Researcher: The target is a putative bacterial pterin-4-alpha-carbinolamine dehydratase, possibly a single domain of it: MAYDRTLLSPDALQTFLTQHPAWKHEGGMIRRTYEAPSFLEGIAFVERVAKAAEAADHHPDIDIRWRKVTLALVTHDAGGLTPRDTALAAEADRLFSEGAAVR

The starting design is a minibinder of 94 residues: GPKLLYLDIPPSKDGDEFYIAMSYKDKDGNEWKPNDPAKPPFSMRIKVNASLTEAVKIAAKFYRAAKKAIENGEDPKEVLRELAKELGLKEEEE

How does it sit on the target?

Modeller: It has no reliable placement, so no contacts can be assigned to it. All structures and outcomes here are computed predictions, with no experimental check. Each trial makes a replacement in the best design so far, the reference, and is judged against it.

Researcher: Would the K3R variant hurt the binder's grip on the target?

Modeller: No, predicted binding holds about steady. Binder position 3 lies in a loop near the start of the chain, and arginine preserves the positive charge of lysine. Neither version settles convincingly on the target, so the starting design remains the reference.

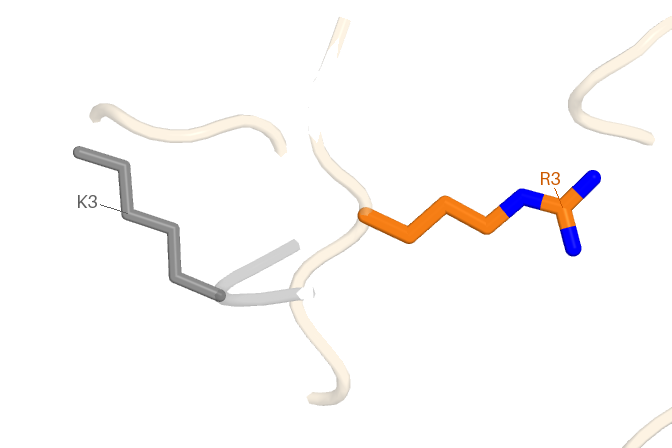
K3R, with the old binder laid onto the new pose, the old side chain gray and the new one orange; target residues are blue in close-ups, but none is near enough to draw here. In every panel, a dashed line is a polar contact in that particular model; only those that persist from model to model count as bonds in the text.

Researcher: Does R64I, in the binder's first helix, favour or disfavour binding?

Modeller: It strongly favours predicted binding. Where the arginine version has no dependable pose, the binder now takes a definite position, with its I64 against target F39. A hydrophobic side chain probably suits that aromatic ring better than a long, charged one that is costly to take out of water. R64I is carried forward in the new reference.

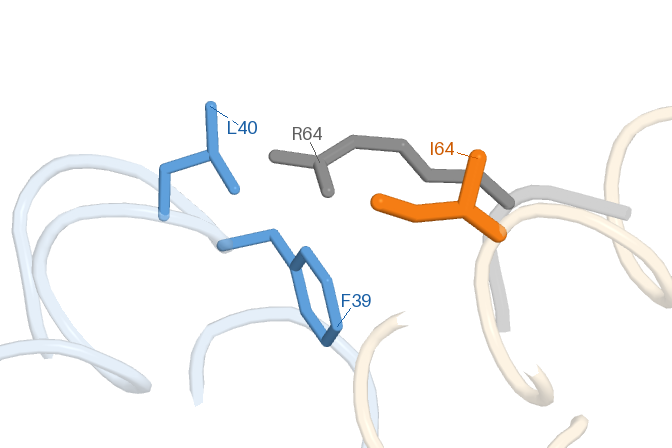
R64I with target F39 and L40, the old binder laid onto the new pose.

Researcher: Is binding worse or better with G29A?

Modeller: Worse, by the prediction. Neither glycine nor alanine at this binder loop position keeps a contact with the target. Elsewhere, binder S51 gains a hydrogen bond to target E54, while binder L52 stops packing against that glutamate. Alanine may restrict a backbone shape that glycine allows and shift the fit indirectly. G29 stays.

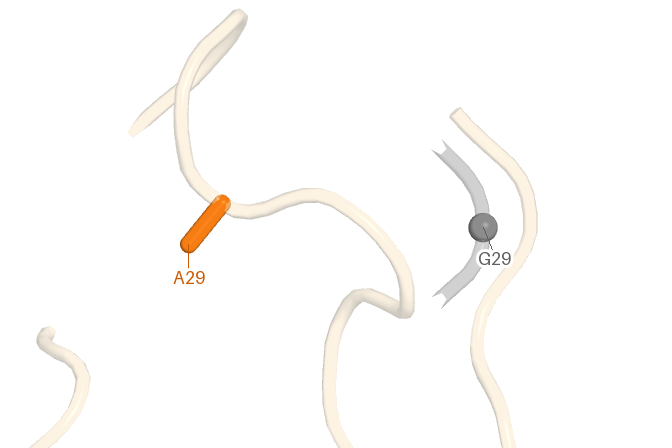
G29A, the old binder laid onto the new pose, with no target residue close enough to draw.

Researcher: Would S51Y, in the loop just before the binder's first helix, weaken its hold?

Modeller: Yes, it is expected to weaken binding greatly. The serine only grazes target E54, whereas the tyrosine rests against it, and binder T53 gains packing on target A50 and K51. Those added contacts do not explain the loss. The bulky ring may disturb how the start of the helix sits, and more contact need not mean a better fit. The reference keeps S51.

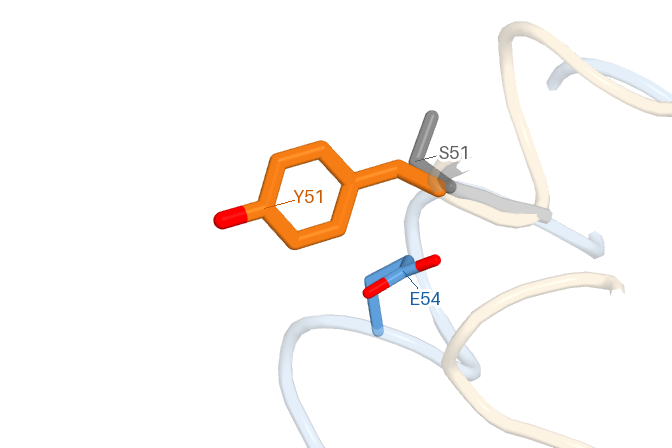
S51Y beside target E54.

Researcher: What about L7I, in the binder's first strand: favourable or unfavourable?

Modeller: Favourable for predicted binding. Both residues make a backbone hydrogen bond with the backbone of target I64, pairing strand with strand. Leucine also packs against that target residue and isoleucine does not, so the gain is not explained by extra contact. Isoleucine branches at its beta carbon, next to the backbone, and tends to favour extended strands, which may steady the pairing. L7I joins R64I in the reference.

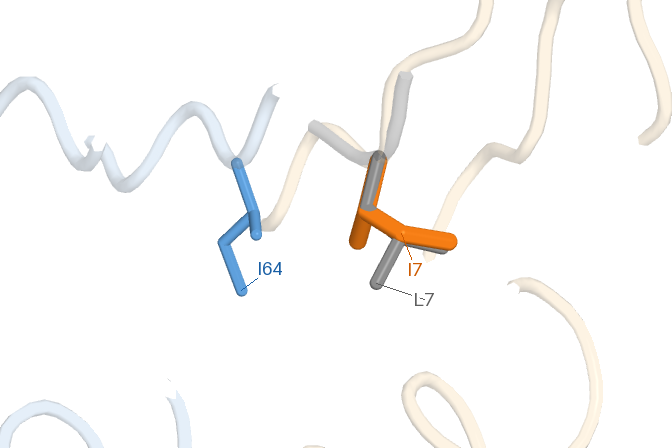
L7I beside target I64.

Researcher: Does the binder fare worse or better with P2E?

Modeller: Far worse in the prediction. Binder position 2 is in the opening loop and has no lasting contact with the target as either residue, so the contacts offer no explanation. Losing proline's rigidity or adding a negative charge could matter, but this trial cannot separate the two. P2 stays.

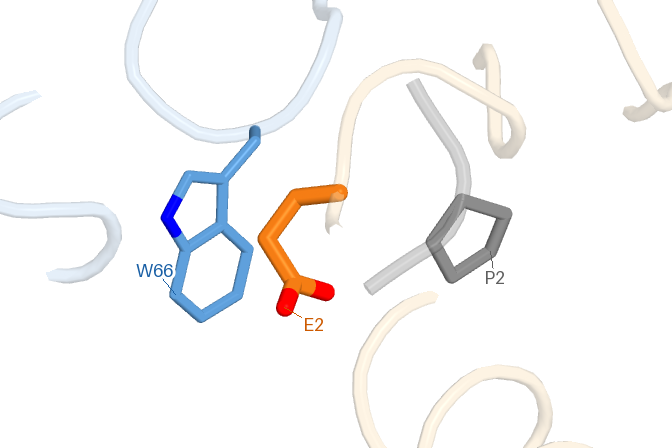
P2E with target W66.

Researcher: Would the S51N variant hurt the binder's grip?

Modeller: No, modelled binding is about the same. Asparagine in this binder loop packs against target E54, which serine only brushes. Tyrosine makes that contact too, so touching E54 more closely seems to bring no benefit in itself. The position may simply tolerate a small polar residue better than a large ring. The reference is unchanged.

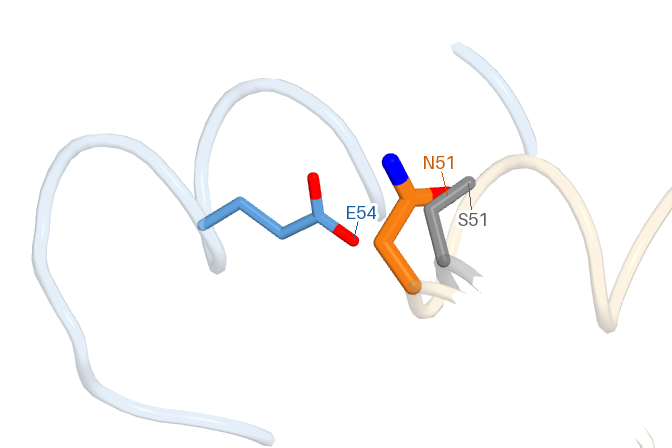
S51N beside target E54.

Researcher: Comment on whether L52E, at the start of the binder's first helix, favours or disfavours binding.

Modeller: It heavily disfavours predicted binding. Binder L52 lies against target A50, and its backbone hydrogen-bonds to target E54. With glutamate, the binder no longer has a reliable placement. The likely cause is a charge put into a hydrophobic contact, perhaps worsened by repulsion from target E54. Leucine is retained.

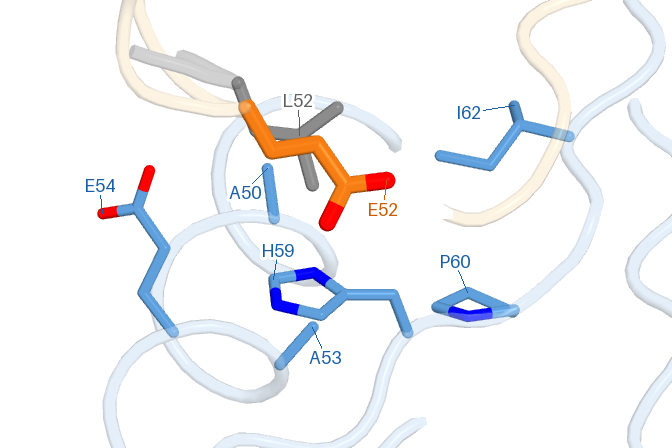
L52E with target A50, A53, E54, H59, P60 and I62.

Researcher: Is binding worse or better with L5F?

Modeller: Much worse, as computed. At this position in the binder's first strand, leucine and phenylalanine both just skim target I64 and R65. Elsewhere, binder F18 gains a contact with target H59. None of that accounts for the drop, although the larger ring might fit poorly within the binder itself. The replacement is dropped.

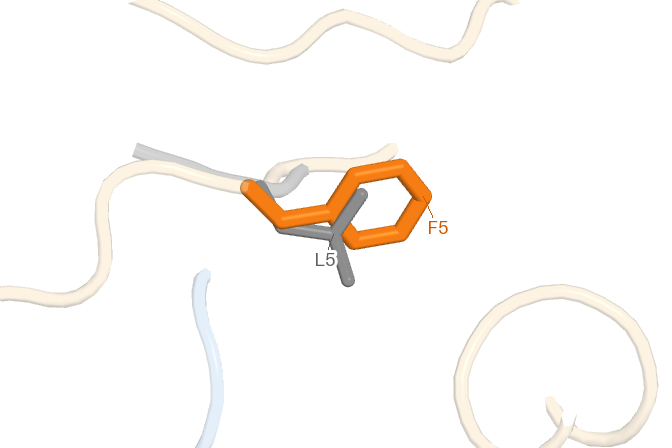
L5F, with no target residue near enough to draw.

Researcher: Would V56Y, in the binder's first helix, loosen its hold on the target?

Modeller: Yes, predicted binding weakens sharply. Binder V56 sits against V46 and E47 on a target helix, and with tyrosine no trustworthy pose remains. Closely packed helices leave limited room between them, so a space that suits valine probably cannot take a large aromatic side chain. V56 stays.

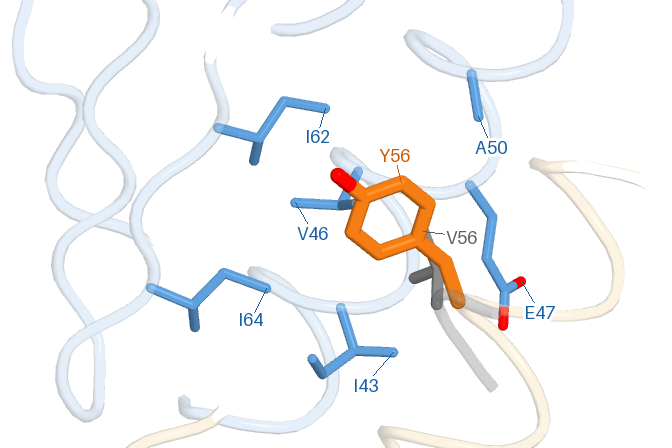
V56Y with target I43, V46, E47, A50, I62 and I64.

Researcher: Does K67R favour or disfavour binding?

Modeller: Neither, according to the prediction. Late in the binder's first helix, lysine and arginine both lie against target W66. Each offers a long side chain with a positive tip, chemistry that suits a tryptophan ring, which may be why they are interchangeable here. The reference keeps lysine.

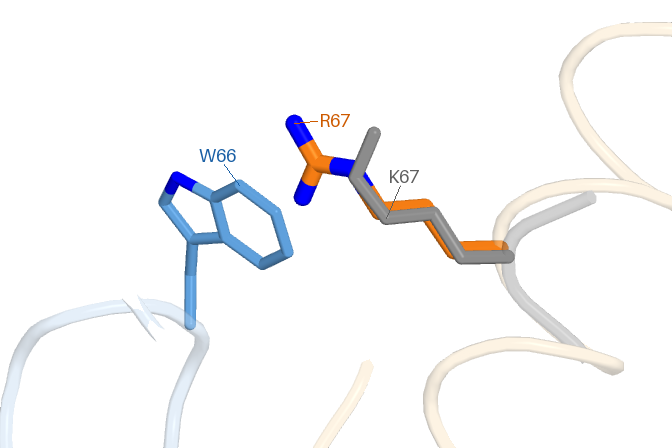
K67R beside target W66.

Researcher: Is binding worse or better with I9T, in the binder's first strand?

Modeller: It is predicted to be far worse. The backbone of binder I9 hydrogen-bonds to that of target I62, but the threonine variant cannot be placed with confidence. Threonine has the same backbone groups and is also beta-branched, so those features are apparently not enough. The larger, fully hydrophobic isoleucine may be needed to hold the strand in position, and it is kept.

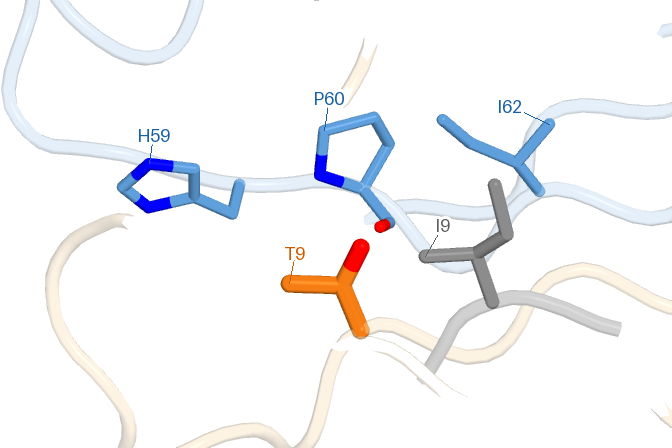
I9T with target H59, P60 and I62, the variant laid onto the earlier design's pose.

Researcher: Would the L52I variant hurt the binder's grip?

Modeller: Yes, it weakens modelled binding. Isoleucine still meets target A50, but the backbone hydrogen bond to target E54 is lost. Since both residues are hydrophobic and equal in size, shape is the likely cause: branching next to the backbone may shift the first turn of the binder's helix. The same swap that helps in the strand at binder position 7 is not carried forward here.

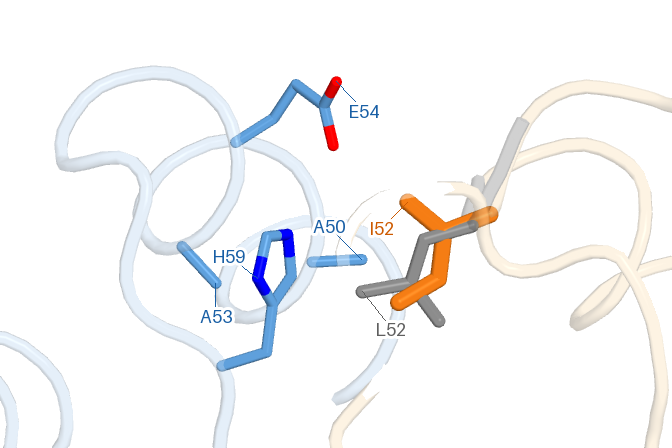
L52I with target A50, A53, E54 and H59.

Researcher: Does V56D work for or against binding?

Modeller: Strongly against, in the prediction. Valine's packing on target V46 and E47 gives way to an uncertain pose. Aspartate is close to valine in size, so crowding is a less likely cause than with tyrosine. More probably, a negative charge is unwelcome against hydrophobic V46 and acidic E47. The binder keeps V56, which seems to offer both the size and the chemistry for this site.

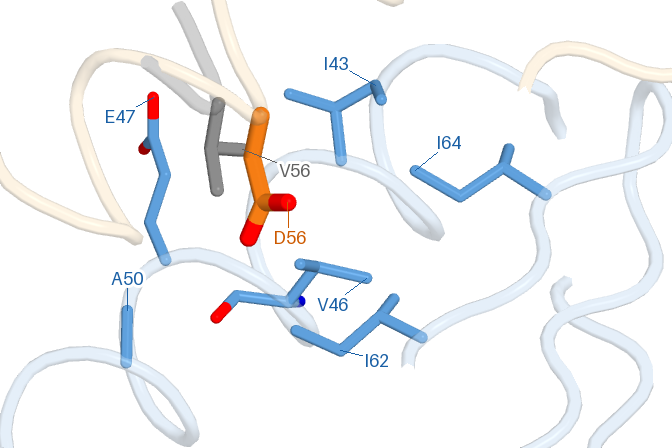
V56D with target I43, V46, E47, A50, I62 and I64, the variant laid onto the earlier design's pose.

Researcher: Is binding worse or better with L52M?

Modeller: Neither; predicted binding is essentially unchanged. Methionine preserves the packing on target A50 and the backbone hydrogen bond to target E54, and also reaches target H59 and I62. Like leucine, it is hydrophobic and unbranched at the beta carbon. The cost of ordering its flexible chain may offset the added contacts. L52 remains in the reference.

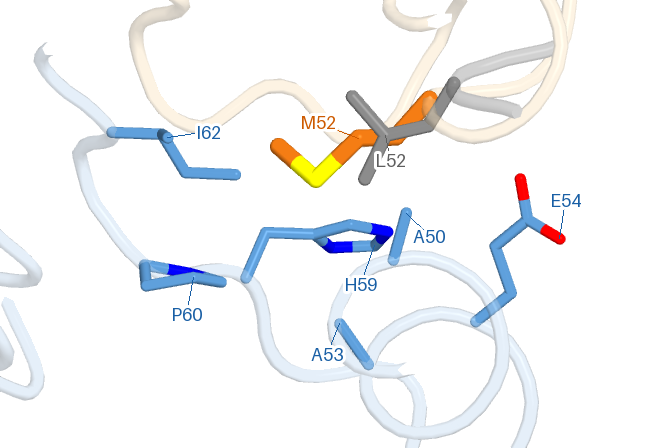
L52M with target A50, A53, E54, H59, P60 and I62.

Researcher: Would Y63L, in the binder's first helix, weaken its hold?

Modeller: Yes, binding is expected to weaken. Both residues pack against target F39 and W66, but leucine cannot make tyrosine's hydrogen bond to the W66 backbone. Binder A60 also loses its contact with target F39. Tyrosine probably helps to seat the helix by combining a broad ring with a polar tip, so the reference keeps Y63.

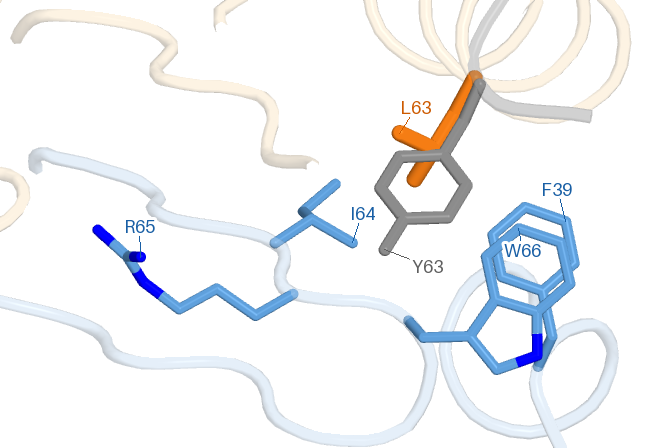
Y63L with target F39, I64, R65 and W66.

Researcher: Which design comes out best overall?

Modeller: The one carrying L7I and R64I, which has a confidently modelled interface and is predicted to bind far better than the start: GPKLLYIDIPPSKDGDEFYIAMSYKDKDGNEWKPNDPAKPPFSMRIKVNASLTEAVKIAAKFYIAAKKAIENGEDPKEVLRELAKELGLKEEEE

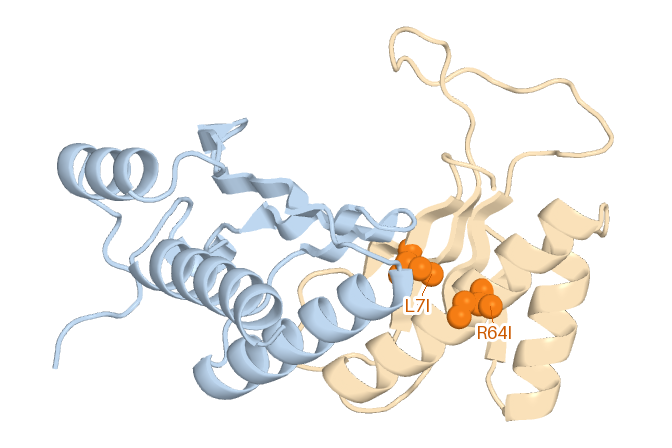
The whole final complex, with the target pale blue, the binder pale orange and the side chains from L7I and R64I as orange spheres.

Researcher: What does this target want from a binder?

Modeller: The predictions favour a strand and a helix working together. The strand pairs through the backbones of binder I7 and I9 with target I64 and I62, and does best with hydrophobic, beta-branched isoleucine at both positions. Binder Y6 and P11 rest on target R65 and D61, and the backbones of binder S12 and K13 hydrogen-bond to target H59. Binder D8 lies near the like charge of target D61, a possible liability that no trial tests.

Along the binder's helix, the predictions favour leucine or methionine at 52 against target A50, with the backbones of 52 and 53 bonding to target E54. They favour compact, nonpolar valine at 56 against target V46 and E47. Further along, binder A60 meets target F39 and I43, while hydrophobic isoleucine at 64, the source of the largest gain, also covers F39. Target W66 is suited by tyrosine at binder position 63 and lysine or arginine at 67.

On the binder, the predictions argue against acidic residues at 52 or 56, arginine at 64, threonine at 9, beta-branching at 52 and large rings at 5, 51 or 56. They also favour keeping P2 and G29, even though neither holds a steady contact with the target.